The binder, a nanobody, covered a surface of pathogenesis-related protein 1 from rosids where an exposed β-strand lies beside helices, with loops forming the rim. All structures and outcomes described here came from computation, so they are plausible predictions that have not been checked by measurement.

Target sequence: MRWDNKVAAYAQNYANQRKGDCRLVHSGGPYSENLAWSNGDLTGMAAVKLWVDERPKYNYNSNTCVGGECRHYTQVVWRNSVRLGCTRVKCNNNRGTFVICNYDPPGNVAGQRPY

Starting nanobody: EVQLVESGGGLVQPGGSLRLSCAASGRISSDNPMAWYRQAPGKGRELVAGIVYGGRTHYADSVKGRFTISRDNAKNTLYLQMNSLRPEDTAVYYCVAGSIALLDSDGRLRLVYPYWGQGTLVTVSS

A model of the two together, with the target as the first chain:
């Protein structure tokens, strides 16, 4: 998976639209999307670590999450998603930090495995 | 600092209803995501329902249509209305508040960090 400027520009544009309320709402566009919000500072690396930390919850044999959520992790490692773009914005009125990553082609396709 | 105090647990027959309350104090406000987790005997903690800034809610598949999370911002209180209770709903229910919320590409919510209440026991027994 490689950084892609077009995907990153999409993520930046959406994050700028969300700055005013920082609601945790998907953009509805052509990419898969992981979101994070914090009421304080959240770095892009910290957000990715939180997503990847779901790894122990993923059961490959059953292709299910066990004991918690795992679908941020499965998108991060999704083999067929080859383009990535992310951004981090500070929310207006000191309402925190919003982080978005978009993935192209979209991952987490129903019935498919991440690898 | 932060306190979360649950109430409303008890013994109820299958098919019955309970309403859990969680009084939040300290630095918890309407900006903090909040949720109910539960832990059944011998099991790990699992998310039951969550609510984030702006009022968007999320439910575990096992409780959709039966449980309703709500929040009274004026009272700083989180609620869980539990209807059509089943024996498998027996658990200690925890009120939690986070400083971070995550949303995956499937629309599933996960709260991160970690203000936890003491829990309230719900027993559903025939």
């Amino acid at each position: 998976m490689r950084w892609d400027n077009k995907v990153a520009a999409y993520a930046q544009n959406y994050a700028n639209q969300r700055k005013g309320d920082c609601r945790l709402v998907h953009s509805g566009g052509p990419y898969s999307e992981n979101l994070a919000w914090s009421n304080g500072d959240l770095t892009g690396m910290a957000a990715v670590k939180l997503w990847v930390d779901e790894r122990p919850k993923y059961n490959y044999n059953s292709n299910t999450c066990v004991g918690g959520e795992c679908r941020h992790y499965t998108q991060v490692v999704w083999r067929n998603s080859v383009r990535l773009g992310c951004t981090r914005v500070k929310c207006n009125n000191n309402r925190g930090t919003f982080v978005i990553c978009n993935y192209d082609p979209p991952g987490n396709v129903a019935g498919q495995r991440p690898y | 600092e932060v306190q979360l105090v649950e109430s409303g647990g008890g013994l109820v027959q299958p098919g019955g209803s309970l309403r859990l309350s969680c009084a939040a104090s300290g630095r918890i406000s309407s900006d903090n995501p909040m949720a109910w987790y539960r832990q059944a005997p011998g099991k790990g903690r699992e998310l039951v329902a969550g609510i984030v800034y702006g009022g968007r809610t999320h439910y575990a598949d096992s409780v959709k249509g039966r449980f309703t999370i709500s929040r009274d911002n004026a009272k700083n209180t989180l609620y869980l209305q539990m209807n059509s209770l089943r024996p498998e709903d027996t658990a200690v229910y925890y009120c939690v508040a986070g400083s971070i919320a995550l949303l995956d590409s499937d629309g599933r919510l996960r709260l991160v960090y970690p203000y936890w209440g003491q829990g309230t026991l719900v027993t559903v027994s025939s």

Numbering is sequential along each chain and follows no antibody scheme. At the start, the nanobody's CDR3 ran along the target's strand, making backbone hydrogen bonds to Glu33, Leu35, Trp37 and Asn39. From CDR1, Pro33 rested on target Trp37, and from CDR2, Tyr53 lay against target Arg23 and Arg95. Each mutant was built on, and compared with, the best design so far, called the template.

## Asp104 to Ser and Tyr113 to Asp

The mutant combining Asp104 to Ser with Tyr113 to Asp looked like an improvement in the predictions, and it became the template. In CDR3, Asp104 had rested against target Arg71 and His72, with its carboxylate close to the like charge of target Glu69. Serine kept that packing and the backbone hydrogen bonds to target His26 and His72, while its neighbours Ser105 and Asp106 gained packing against target Glu33, Arg71 and Asn108.

Position 113 had no lasting contact with the target as either residue. Relief of charge repulsion at 104 is therefore a reasonable explanation, although the substitutions were not tested separately.

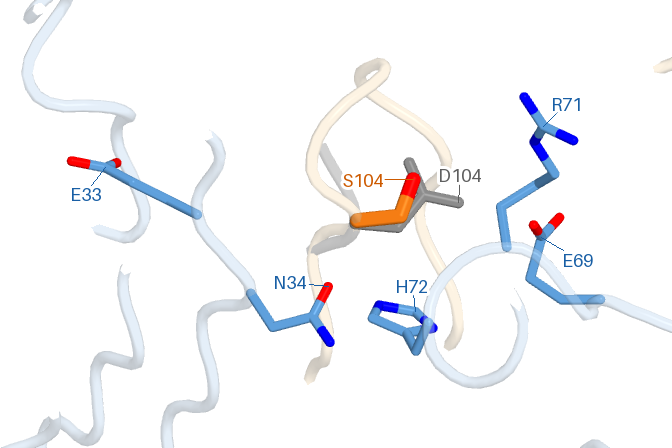
Asp104 to Ser, with the old side chain in gray, the new one in orange, and target residues including Glu69, Arg71 and His72 in blue. Each close-up shows one of several predicted models, with close polar atoms joined by dashes; only those that persist from model to model count as bonds in the text.

## Arg110 to Trp

Upon substitution of Arg110 to Trp, the complex was predicted to form about as readily, and the template was kept. This CDR3 arginine had made a salt bridge with target Glu54, hydrogen-bonded to the backbone of target Leu50 and leaned on target Glu69. Tryptophan gave up the polar interactions and lay against the target's loop at Gly68 and Glu69, while binder Arg108 lost a salt bridge to that glutamate. Packing by the broad indole ring may have offset these losses.

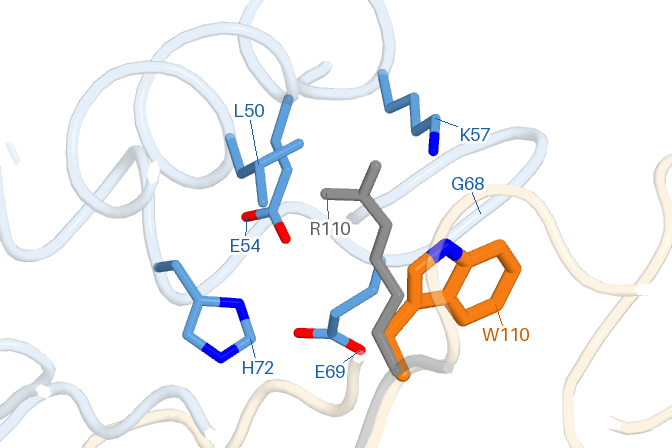
Arg110 to Trp, shown with target Leu50, Glu54, Gly68 and Glu69.

## Val112 to Ala

Carrying Val112 to Ala, the nanobody was predicted to be a stronger binder than the template, and took its place. Both side chains, late in CDR3, touched Leu50 on a target helix. With alanine there, binder Ile100 also reached target Leu42, although the salt bridge between binder Arg108 and target Glu69 was lost. The smaller residue may have let the loop settle more closely onto this hydrophobic patch.

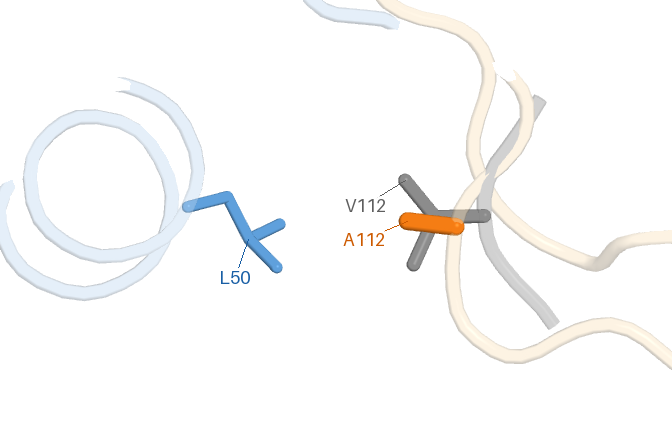
Val112 to Ala beside target Leu50.

## Asp31 to Glu and Leu102 to Phe

Next came Asp31 to Glu with Leu102 to Phe, modelled as looser than the template and not carried forward. In CDR1, glutamate preserved the aspartate's salt bridge to target Arg95 and added some packing. In CDR3, phenylalanine occupied the same pocket as leucine, lined by target Ala36, Leu50, Trp51 and His72.

However, binder Ile100 and Ala112 both lost contact with target Leu50, and binder Arg56 came off target Val25. The bulkier ring may have wedged its neighbours away from the surface, though a contribution from position 31 cannot be excluded.

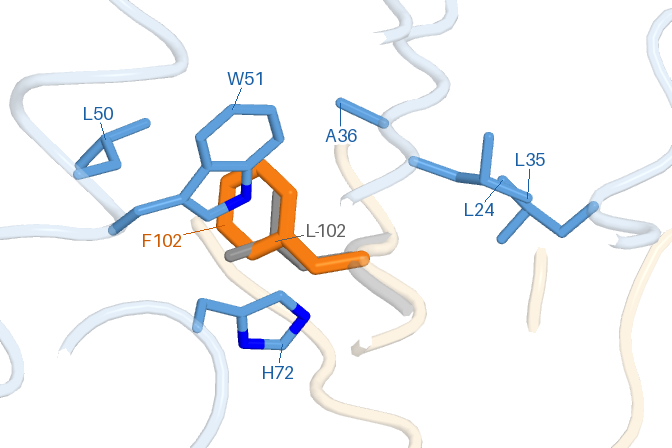
Leu102 to Phe among target Ala36, Leu50, Trp51 and His72.

## Leu102 to Tyr

Introduced into the template, Leu102 to Tyr produced a large loss in predicted binding and was dropped. The nanobody could not be placed reliably on the target, so there were no new contacts to interpret. Leucine had fitted a largely hydrophobic pocket, where tyrosine would have to accommodate both an aromatic ring and a hydroxyl needing a hydrogen-bond partner. Together with the phenylalanine mutant, this suggested a pocket with little spare room.

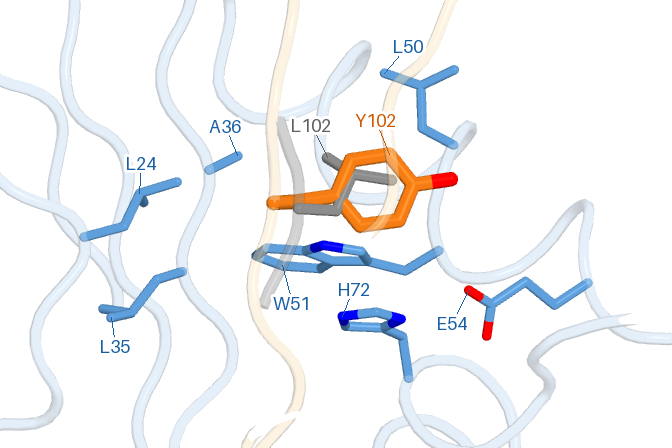
Leu102 to Tyr, shown with target Ala36, Leu50, Trp51, Glu54 and His72.

## Ser104 to Gln

The binder was changed from Ser104 to Gln, and the computed outcome was a steep decline, so serine stayed. Glutamine retained the backbone hydrogen bonds to target His26 and His72 and still lay against target Arg71 and His72. The losses appeared in neighbouring binder residues: Leu102 came away from target His72, Ser105 lost its hydrogen bond to target Asn108, and Asp106 no longer packed against target Arg71. The longer side chain probably displaced the loop on either side of it.

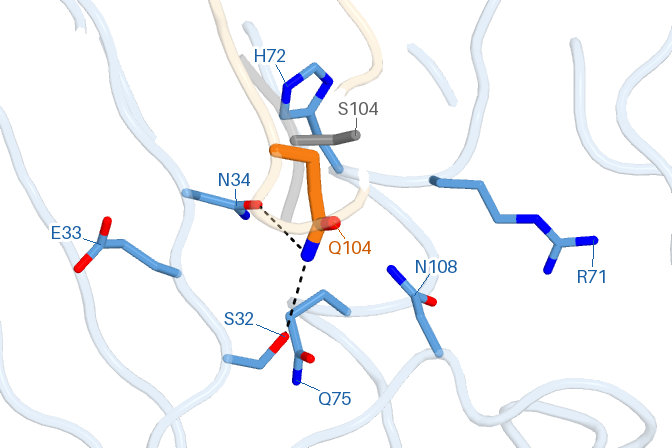
Ser104 to Gln amid target Glu33, Arg71, His72, Gln75 and Asn108.

## Ser99 to Leu and Ser104 to Tyr

The mutant pairing Ser99 to Leu with Ser104 to Tyr looked like a step backward in the model, and neither substitution was kept. Leu99 preserved the main-chain pairing with target Asn39 but lacked the serine's hydrogen bond to target Ser38. Tyr104 made extensive new contacts, including hydrogen bonds to target Ser32, Gln75, Asn108 and the backbone of Gly107.

Around it, binder Ser105 gained contact with target His26 but lost its bond to Asn108, while binder Ile100 and Asp106 lost packing on target Leu42 and Arg71, respectively. Making room for tyrosine may have cost more than its contacts returned, but the leucine could also have been responsible.

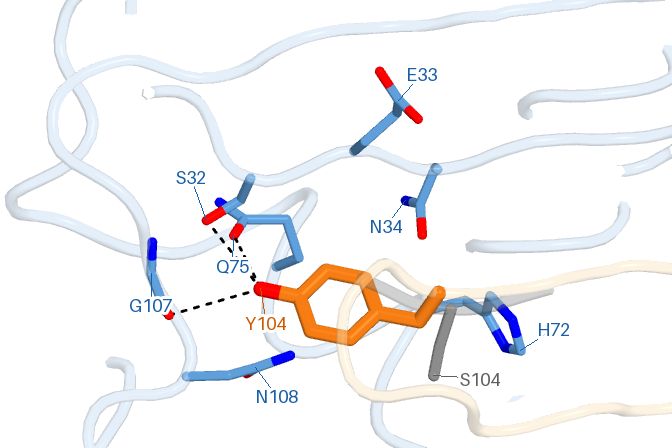
Ser104 to Tyr, shown with target Ser32, Gln75, Gly107 and Asn108.

## Arg110 to Val

Upon substitution of Arg110 to Val, the complex was expected to form less readily, and the template stood. Valine touched target Glu69 and His72, but could provide neither the salt bridge to target Glu54 nor the hydrogen bond to the Leu50 backbone. Unlike tryptophan, it presumably offered too little surface to compensate.

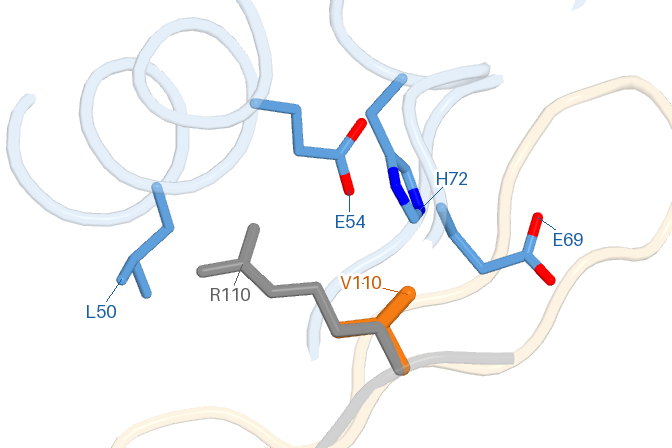
Arg110 to Val near target Leu50, Glu54, Glu69 and His72.

## Arg110 to Thr

Carrying Arg110 to Thr, the nanobody was predicted to bind more weakly than the template, so arginine was retained. Threonine only grazed target Glu54, Glu69 and His72, and binder Arg108 now sat near the like charge of target Arg71. A hydroxyl did not rescue a short side chain, which suggested that reach mattered more here than polarity alone.

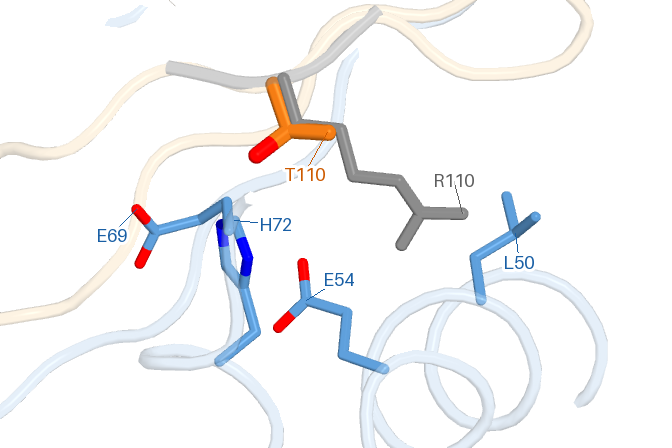
Arg110 to Thr near target Leu50, Glu54, Glu69 and His72.

## Ala101 to Ser

Next was Ala101 to Ser, computed to be practically indistinguishable from the template and not adopted. Either residue paired with target Trp37 through the backbone, an interaction that asks little of a small side chain. Elsewhere, binder Val52 gained contact with target Leu24 while binder Ile100 lost contact with target Leu42, shifts that may have cancelled.

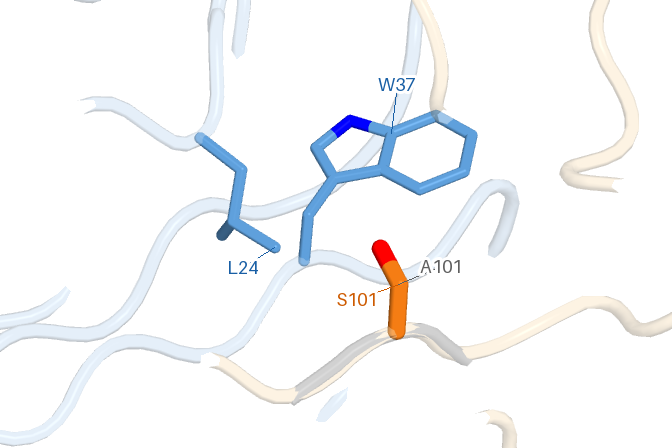
Ala101 to Ser beside target Leu24 and Trp37.

## Arg56 to Glu

Introduced into the template, Arg56 to Glu produced a gain in predicted binding, and this mutant became the new template. In CDR2, arginine had rested on Val25, in a target loop that also carries Arg23. Glutamate kept the valine contact and added a salt bridge to target Arg23. The benefit most likely came from placing a complementary charge beside that basic residue without sacrificing packing.

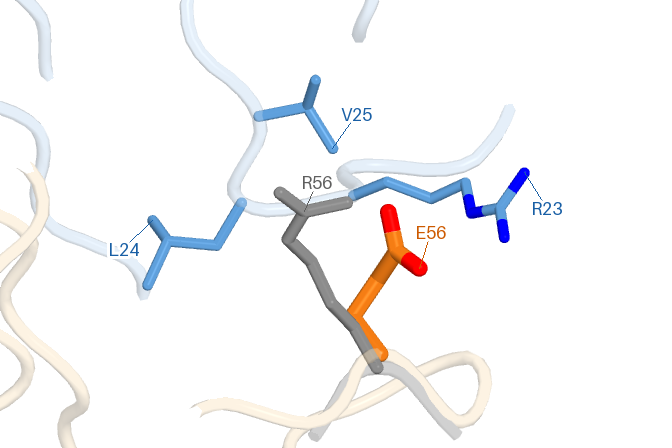
Arg56 to Glu, shown with target Arg23, Leu24 and Val25.

## Asp31 to Tyr and His58 to Tyr

The binder received Asp31 to Tyr and His58 to Tyr, and the modelled outcome was essentially no change, leaving the template as it was. In this template, Asp31 only brushed target Trp37 and Asn39, and His58 in CDR2 scarcely reached target Leu24. Tyr31 packed against target Trp37, Asn39 and Arg95 and hydrogen-bonded to the target backbone from Asn94 to Gly96, while Tyr58 bonded to the backbone of target Leu24.

The contacts did not explain the lack of benefit. One possibility is that hydrogen bonds at the rim merely replaced bonds to water.

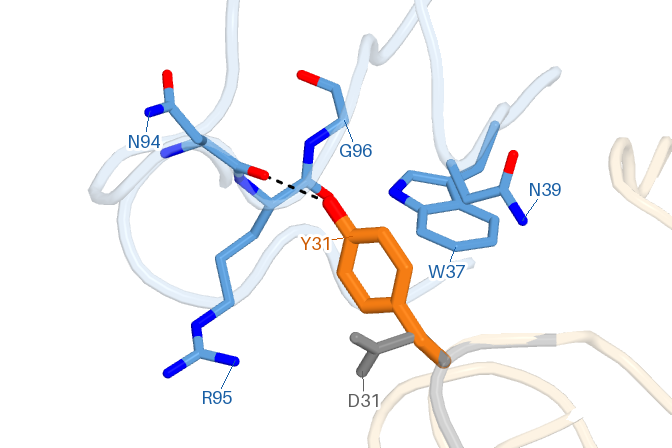
Asp31 to Tyr with target Trp37, Asn39, Asn94, Arg95 and Gly96.

## Gly98 to Lys

The Gly98 to Lys mutant looked like a long step backward in the predictions and was set aside. Glycine, at the base of CDR3, had made only glancing contact with target Asn39, and lysine found no stable partner on the target. Binder Ile100 lost its contact with target Leu42, which hardly accounted for so large an effect. The loop may need glycine's small size or backbone freedom to adopt its binding shape.

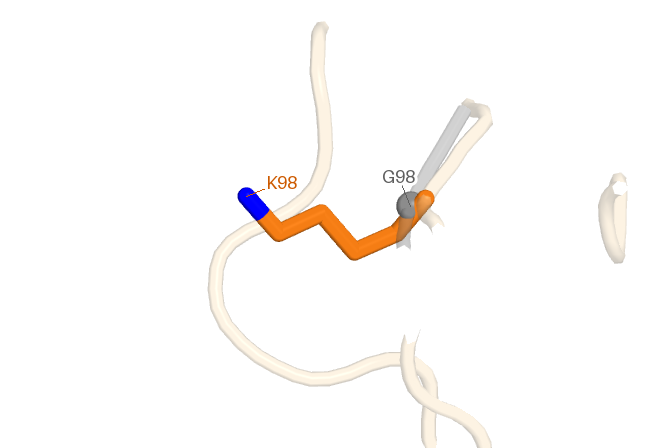
Gly98 to Lys, with no target residue near enough to be drawn.

## Ile100 to Asp and Ser104 to Tyr

Upon substitution of Ile100 to Asp and Ser104 to Tyr, the complex was predicted to form far less readily, and both were discarded. No dependable bound arrangement emerged. Ile100 had lain against target Ser38, Leu42 and Leu50, where a carboxylate would be costly to bury. Tyrosine, replacing the serine beside target Arg71 and His72, had already appeared in a poorer mutant. Both substitutions could have contributed, and their effects could not be separated.

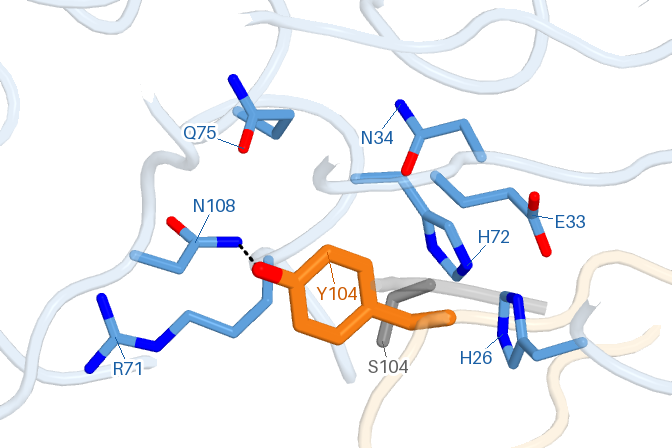
Ser104 to Tyr, shown with target His26, Arg71, His72, Gln75 and Asn108.

## Ile100 to Tyr

Carrying Ile100 to Tyr, the nanobody was expected to be a weaker binder than the template, so isoleucine remained. Tyrosine covered the same target residues, Ser38, Leu42 and Leu50, but binder Ser99 lost its backbone hydrogen bond with target Asn39. The ring apparently fitted on the patch only by loosening the adjacent strand pairing.

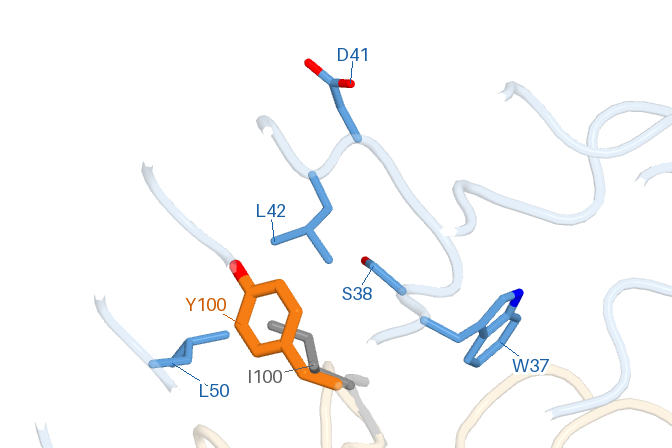
Ile100 to Tyr beside target Ser38, Leu42 and Leu50.

## What the target wants from a binder

The best design of the series carried Arg56 to Glu, Asp104 to Ser, Val112 to Ala and Tyr113 to Asp. Its predicted binding was far better than that of the starting nanobody, and its interface was modelled with confidence.

Final nanobody: EVQLVESGGGLVQPGGSLRLSCAASGRISSDNPMAWYRQAPGKGRELVAGIVYGGETHYADSVKGRFTISRDNAKNTLYLQMNSLRPEDTAVYYCVAGSIALLSSDGRLRLADPYWGQGTLVTVSS

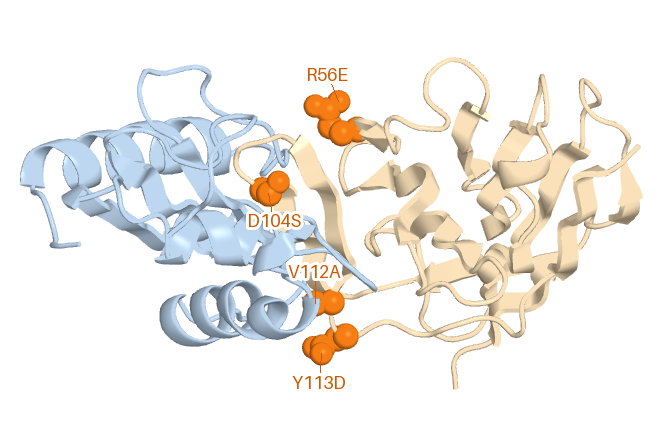
The whole final complex, with the target in pale blue, the binder in pale orange and the side chains that differ from the start as orange spheres.

The predictions favored a CDR3 whose backbone paired with the target's strand through binder positions 99, 101, 103 and 105, with alanine or serine serving equally at 101. Between these, they favored aliphatic side chains: Ile100 on target Leu42 and Leu50, and Leu102 in the pocket beside target Trp51. Small residues did best at the apparently tight positions, with glycine at 98, uncharged serine at 104 and alanine at 112.

Around that core, the preferred design matched the target's charges, placing Glu56 by target Arg23, Asp106 by target Arg71 and Arg110 by target Glu54. Tryptophan was a comparable alternative at 110.

The predictions argued against aromatic rings at binder positions 100 and 102, large residues at 98 and 104, short ones at 110 and, less certainly, negative charge at 100 or 104. Extra contacts alone did not guarantee a predicted gain, and the favored mutants all left the strand pairing and hydrophobic packing intact.